# A nanobody against a pyridoxamine 5'-phosphate oxidase family protein

Target sequence: MGKFYDVLTPALREFIARAPLFFTATAPLAADGRVNVSPKGGMDTFAVLDDRTVAYLDLIGSGAETIAHLRENGRITLMFCSFERQPKTLRLHGRGRCVFPGSPEWDALIGRFGDHPIPRSVVVVDVTRITDSCGFTVPEMTLVKERDLQDQWGARKSPQELEDYMRLKNTRSIDGLPARPHRPVTSPAPLS

Starting nanobody (VHH): QVQLVETGGGLVQAGGSLRLSCATSGFIFRRMAMGWYRQAPGKERELVASITSRGTAKYADSVKGRFTISRDNAKNTISLEMNSLKPDDTAVYYCNIKGFVVVPLDNWGQGTQVTVSS

Predicted structure:
Amino acid sequence: MGKFYDVLTPALREFIARAPLFFTATAPLAADGRVNVSPKGGMDTFAVLDDRTVAYLDLIGSGAETIAHLRENGRITLMFCSFERQPKTLRLHGRGRCVFPGSPEWDALIGRFGDHPIPRSVVVVDVTRITDSCGFTVPEMTLVKERDLQDQWGARKSPQELEDYMRLKNTRSIDGLPARPHRPVTSPAPLS
Amino acid sequence: QVQLVETGGGLVQAGGSLRLSCATSGFIFRRMAMGWYRQAPGKERELVASITSRGTAKYADSVKGRFTISRDNAKNTISLEMNSLKPDDTAVYYCNIKGFVVVPLDNWGQGTQVTVSS
Repeated sequence: MGKFYDVLTPALREFIARAPLFFTATAPLAADGRVNVSPKGGMDTFAVLDDRTVAYLDLIGSGAETIAHLRENGRITLMFCSFERQPKTLRLHGRGRCVFPGSPEWDALIGRFGDHPIPRSVVVVDVTRITDSCGFTVPEMTLVKERDLQDQWGARKSPQELEDYMRLKNTRSIDGLPARPHRPVTSPAPLS
Repeated sequence: QVQLVETGGGLVQAGGSLRLSCATSGFIFRRMAMGWYRQAPGKERELVASITSRGTAKYADSVKGRFTISRDNAKNTISLEMNSLKPDDTAVYYCNIKGFVVVPLDNWGQGTQVTVSS
């Protein structure tokens, strides 16, 4: 019961805009590597750049599995669900890459999002396959409010504390793959 | 159709206070970051305050500590509380969506004039 689309049509863009959150899925190449799924809230962190390109603002937080997987192989799926009266599930399959602070591309993209206090990267996705499904078993739900707990956590941290957090927690995935959650100001690279 | 209606401007003496309000329609307000902008004669429009969909505010250095942005998702409005006003705050004030989610940014309202006399 799925349909294929060639581009992000106006109707699909409206569907995305109504979604209260979306999910990202990435995986490593290794056969015993762990698949990652991440929920992403706040539509002021998501942008449609053109008919086949989307981006989202990645905030400082737990784990850097998405970054590590995109660095290794680029495969990503984004999923949006309706929780409203009309059911629908939308999947965007594509190839993603992370853009970090301190590059010209970052400067060109960051104004597309709300002024969030703790940005880590912008994930840019070249969409290669767009499908929907009926979503008949996804329940109807009402959005009560947007949480601000991550922003509150970030507001308690100095820039150096945020950098230290990322260096300690976000340099490798749970499978040990290197990640680069933040562009170093002076230092070289990256992971051991 | 996106509509943005700014109110609450006026003439006030330096050191005074004003509260601006912005009524919005034609988009899913609670999911959007919003901003207050101002434009003085002969100058470019500038962002003075923004608020994320989650309620986190950010301010231009020139107004930090004096202005407070807030949002009311039940009424689809944003507000700007302006305290300790200075003559340099004189401008037409506009609200708009902040960023490039899926909504165009070229939909400006009429604005509301704020004039601060010495």

The site on this oxidase-family target comprised a helix around A17, a stretch from G41 to V48, a segment from G111 to P117, and a largely charged run from E146 to D151. Both chains are numbered sequentially, without an antibody numbering scheme. All structures and binding effects here were computed, not measured, and may be mistaken.

Each variant was built on the best design so far, the incumbent, and compared with it. Mutations always refer to the binder.

## The three CDR loops

The first variant, R31Y+R54Y+F100D, changed one residue in each CDR. The starting design had no reliable placement on the target, so the old residues had no assignable contacts. Predicted affinity fell. The variant could not be placed reliably either, leaving no structural explanation.

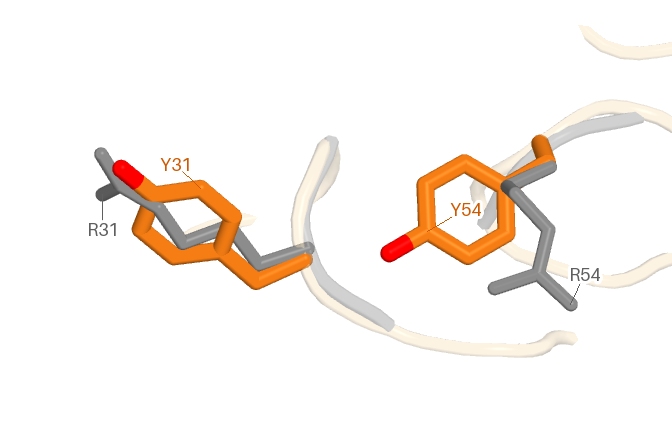
R31Y and R54Y, with the old binder laid onto the new pose and no target residue close enough to draw; in close-ups, old side chains are gray, new ones orange and target residues blue. Each close-up shows one of several predicted models, with close polar atoms joined by dashes; the text follows the consensus of the predictions, so the two can differ.

G99N+F100Y altered two neighbours in CDR3 of the same unplaced starting design. This was a better predicted binder and became the incumbent. A defined complex emerged: N99 hydrogen-bonded to the backbone of target M43 and lay against D44, while Y100 made a backbone-to-backbone hydrogen bond with target V48. That bond did not use the tyrosine hydroxyl, and neither mutation could be credited alone.

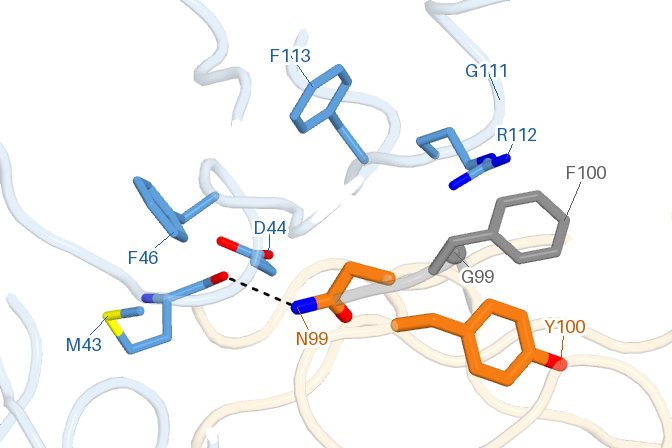
G99N+F100Y beside target M43, D44, F46 and G111 to F113.

## CDR1 and CDR2

In R31K+S50K, CDR1 lost an arginine that hydrogen-bonded to the backbones of target R18 and D44 and rested on R18 and M43. CDR2 lost a serine bonded to target D115. Predicted affinity dropped sharply, and the binding mode became uncertain. Lysine keeps arginine's charge but lacks its flat, multiply donating tip, and at position 50 it may have been too long.

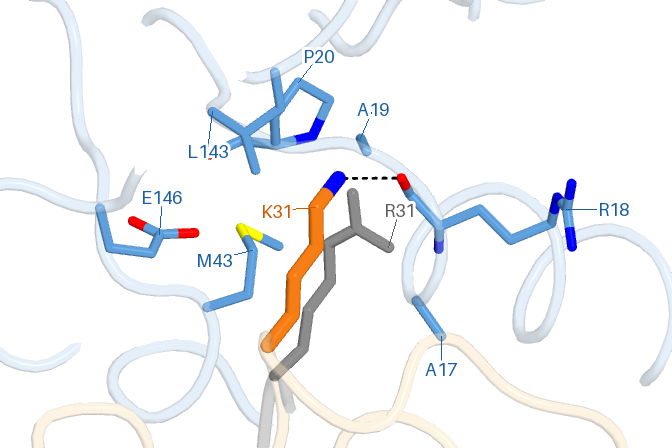
R31K near target A17 to P20, M43 and E146.

R54P+V102L came next. In CDR2, R54 had hydrogen-bonded to the backbones of target G41 and R147 and lain along R147 and D148; in CDR3, V102 only grazed target R13, E14 and A17. The result was a much poorer predicted binder, with no dependable pose. Proline cannot donate those bonds and restricts the loop, making it the likelier cause.

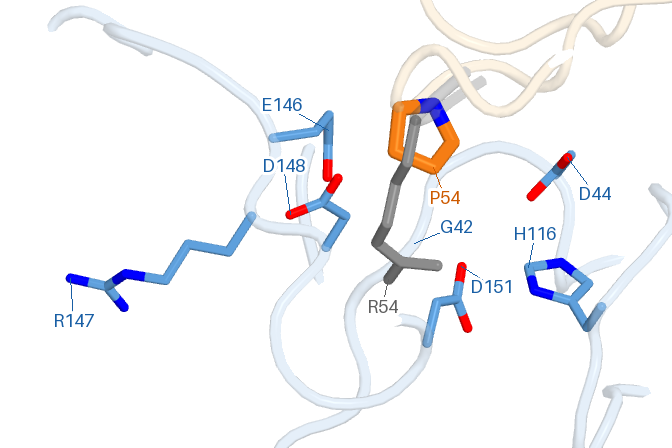
R54P near target G42, D44, E146 to D148 and D151.

M32S+A33S+T56S introduced three serines. In CDR1, M32 had brushed target A17 and D44, and A33 had sat against D44; in CDR2, T56 had touched target P117 and hydrogen-bonded to D151. Predicted affinity rose, and all three were carried forward. S33 still met D44 and S56 kept the D151 bond, while N99 exchanged its bond to target M43 for bonds to the G111 and F113 backbones. The loops may have settled differently, although other hydrogen bonds were lost and no single serine explained the gain.

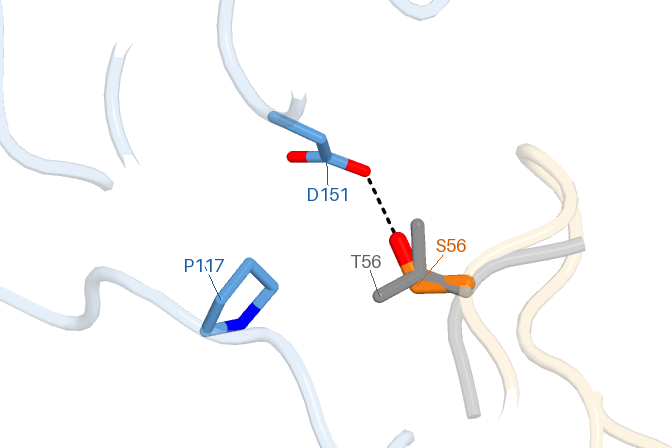
T56S beside target P117 and D151.

## Around target D44 and G114

S53L+N99I replaced two polar residues with hydrophobic ones. S53 in CDR2 had hydrogen-bonded to target D44 through both backbone and side chain, and N99 had bonded to the target's G111 and F113 backbones. Predicted affinity fell steeply, and no convincing complex remained. Neither new side chain can hydrogen-bond, and both add bulk against polar groups, so either could have contributed.

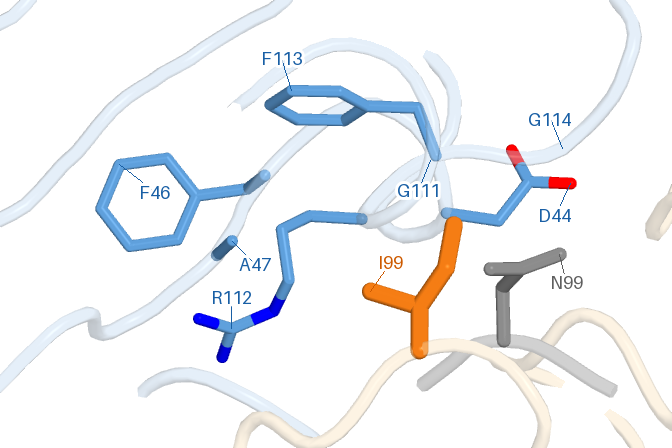
N99I near target D44, F46 and G111 to G114.

T52S+N99G+V102I trimmed T52 in CDR2, which lay on target G114, D115 and H116, removed the hydrogen-bonding side chain of N99, and enlarged V102, which touched target R13. Predicted affinity was essentially unchanged, so the incumbent stayed. S52 and G99 made only light contact, but I102 also reached target E14, and binder R31 and S33 gained hydrogen bonds to D44. Gains and losses may have cancelled.

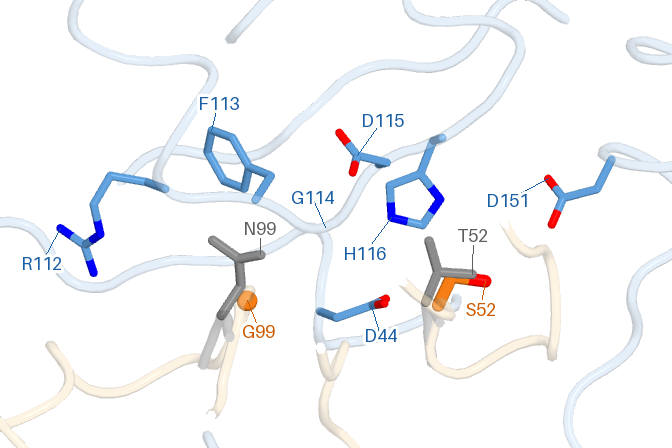
T52S and N99G near target D44, R112 to H116 and D151.

S53L+R54K changed adjacent CDR2 residues: the serine bonded to target D44, and the arginine then resting on G42 and D148. This variant was a far poorer predicted binder. L53 kept the backbone bond to D44 and touched G42, M43 and E146, but the side-chain bond was gone, and K54 retained only D148. The added packing apparently did not make up for losing the hydroxyl, the guanidinium or both.

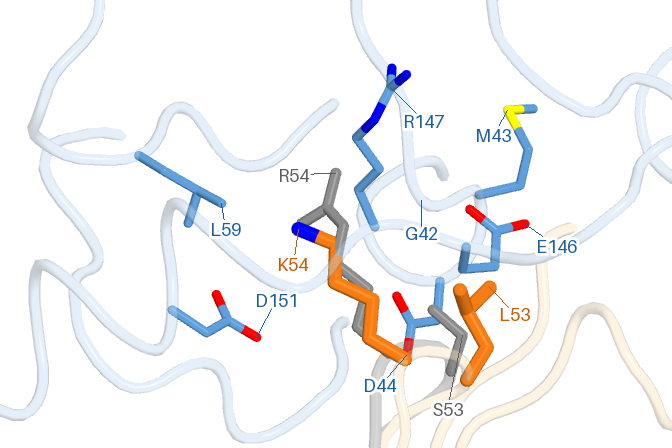
S53L+R54K among target G42 to D44, E146, R147 and D151.

## The CDR1 edge and the CDR3 tip

R30S shortened a CDR1 arginine that hydrogen-bonded to the backbone of target R18 and leaned on L143. Predicted affinity rose, making this the incumbent. S30 merely skimmed target E146, but V101 in CDR3 gained packing against target I16 and M43. Removing a long, positive side chain near R18 may have let the binder seat differently; the local contacts alone did not explain the gain.

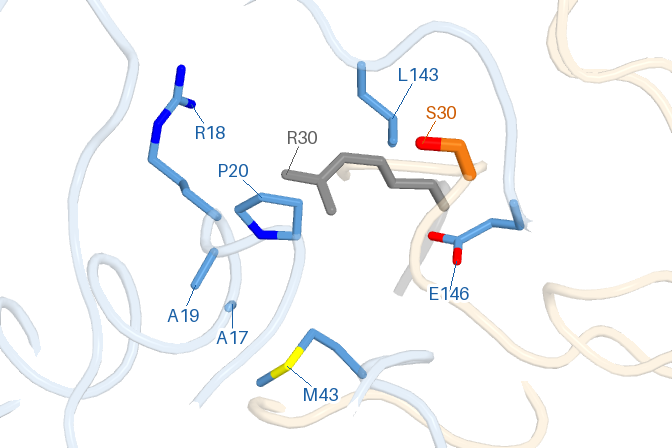
R30S near target A17 to P20, L143 and E146.

V101M lengthened the valine nestled among target I16, A17, M43 and F46. It gave a poorer predicted binder. Methionine kept those partners and reached A47 and V48, but binder R31 lost its bond to the A19 backbone and its contact with M43, and N99 lost its bond to G111. The longer side chain probably displaced its surroundings, so touching more residues did not mean a better fit.

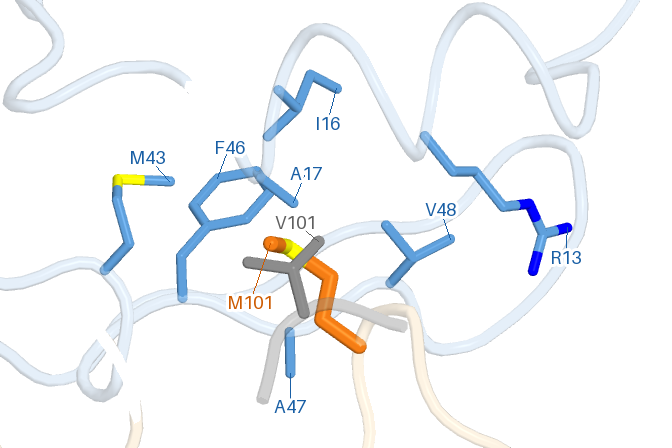
V101M among target I16, A17, M43 and F46 to V48.

S33A+N99G restored two starting residues. S33 had lain against target D44, and N99 had by then been hydrogen-bonding along the target backbone from G111 to G114. The pair was a better predicted binder and took over as incumbent. A33 kept the D44 contact and G99 barely met the target, while binder S53 regained packing on D44 and K98 bonded to the F113 backbone. Smaller residues may have made room for their neighbours, though N99G had brought no net gain in its earlier combination.

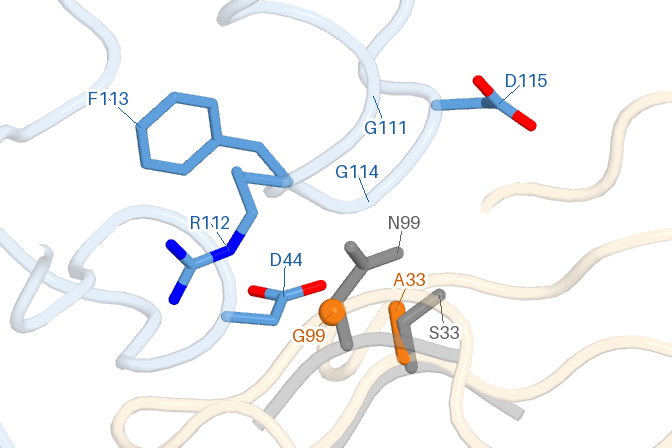
S33A+N99G near target D44 and G111 to D115.

S32R+A33N+G99Q enlarged three small residues. All had been close to target D44, with G99 also skirting R112 to G114. Predicted affinity fell a long way, and the binder no longer had a clear placement. Crowding around D44 was a plausible cause, despite the potential attraction between arginine and aspartate.

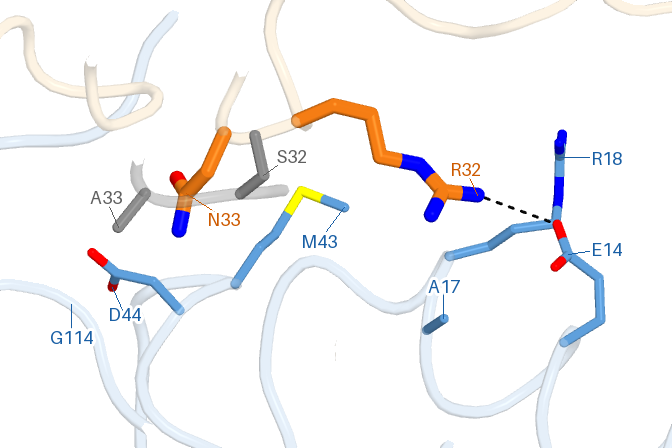
S32R and A33N near target A17, R18, M43, D44 and G114.

I28M+V101W changed two hydrophobic contacts. I28 in CDR1 had rested on target A17 and R18, while V101 occupied the I16, A17, M43 and F46 patch and made a backbone bond with V48. A much poorer predicted binder resulted. M28 kept only R18, and W101 left the patch for target R112, with binder Y100 moving against A17 and M43. Tryptophan was probably too large, consistent with the milder setback from methionine.

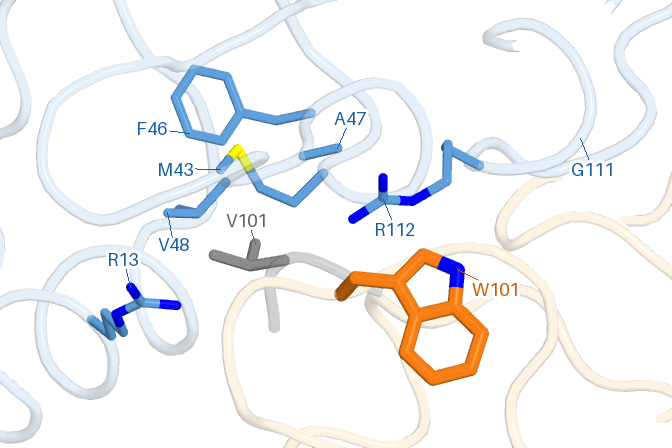
V101W near target M43, F46 to V48 and R112.

## The target's acidic residues

S32T+R54Y added a methyl group to S32, which grazed target D44, and replaced R54, which now bonded to the G41 backbone, lay on E146 and formed a salt bridge with D151. Predicted affinity fell heavily, leaving no trustworthy pose. Tyrosine could not supply the salt bridge, though branching at position 32 may also have mattered.

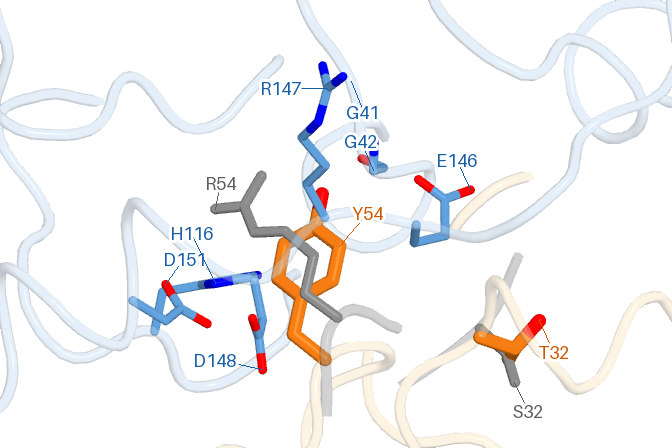
R54Y near target G41, G42, E146 to D148 and D151.

S53L+S56N replaced the CDR2 serines bonded to target D44 and D151, respectively. Predicted affinity declined. L53 again kept only its backbone bond to D44, N56 touched P117 instead of bonding to D151, and binder T52 lost contact with G114 and D115. Short hydroxyl side chains seemed better matched to these carboxylates.

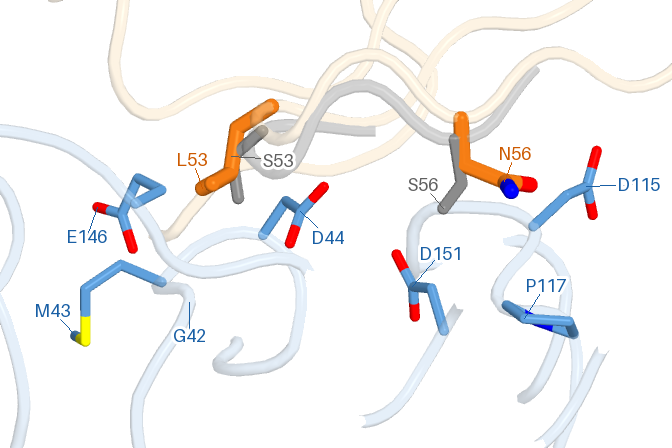
S53L+S56N near target D44, D115, P117 and D151.

I28M+A33D+K98N altered I28, on target A17 and R18; A33, against D44; and K98 in CDR3, which bonded to the F113 backbone and formed a salt bridge with D115. This was a far poorer predicted binder, and its pose was unresolved. Placing an aspartate beside D44 while removing a partner for D115 probably worsened the charge match.

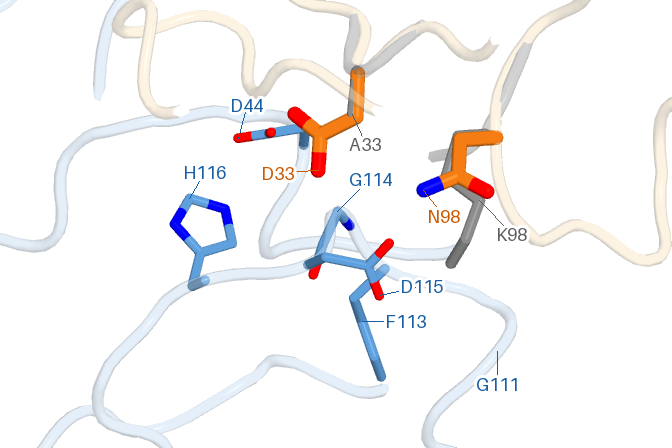
A33D and K98N, with the variant laid onto the earlier design's pose, near target D44 and F113 to H116.

S32M+K98L returned methionine to a position that only brushed target D44, and replaced the lysine paired with D115 and the F113 backbone. Predicted affinity dropped greatly, with no credible placement. Methionine at 32 had been compatible with an earlier complex, so losing lysine's charge and hydrogen bond was the likelier cause.

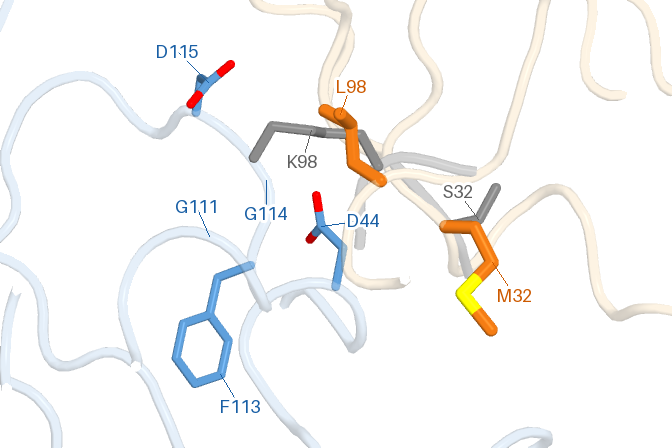
S32M+K98L, with the variant laid onto the earlier design's pose, near target D44 and F113 to D115.

## The whole interface

The best design was the incumbent produced by S33A+N99G. It differed from the start by R30S+M32S+T56S+F100Y and was a far better predicted binder, with a confidently modelled interface.

Its sequence: QVQLVETGGGLVQAGGSLRLSCATSGFIFSRSAMGWYRQAPGKERELVASITSRGSAKYADSVKGRFTISRDNAKNTISLEMNSLKPDDTAVYYCNIKGYVVVPLDNWGQGTQVTVSS

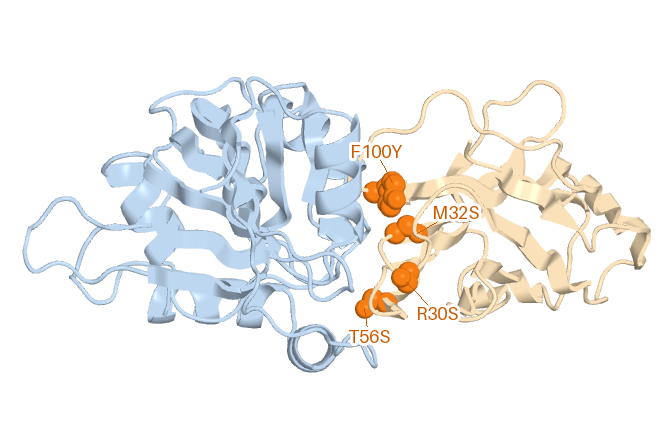
The whole final complex, with the target pale blue, the binder pale orange and side chains that differ from the start as orange spheres.

The predictions favored meeting the target's aspartates with complementary groups: binder S53 at D44, S50 and K98 at D115, and R54 and S56 at D151. Binder R31 tied into the target backbone at R18, A19 and D44, while T52 lay across G114 to H116. Most of these positions were changed only in combination, so their individual importance remained an inference.

On the hydrophobic side, the predictions favored a compact V101 against target I16, A17, M43 and F46, with its backbone bonded to V48. Binder I28, V102 and V103 added packing nearby. Y100 was retained, although it had no notable contact in the final complex. Small residues were preferred at binder positions 30, 32, 33 and 99.

The changes to avoid, on these predictions, were enlarging V101, putting bulk or negative charge beside target D44, replacing the S53 hydroxyl with a hydrophobic group, and giving up R31, R54 or K98.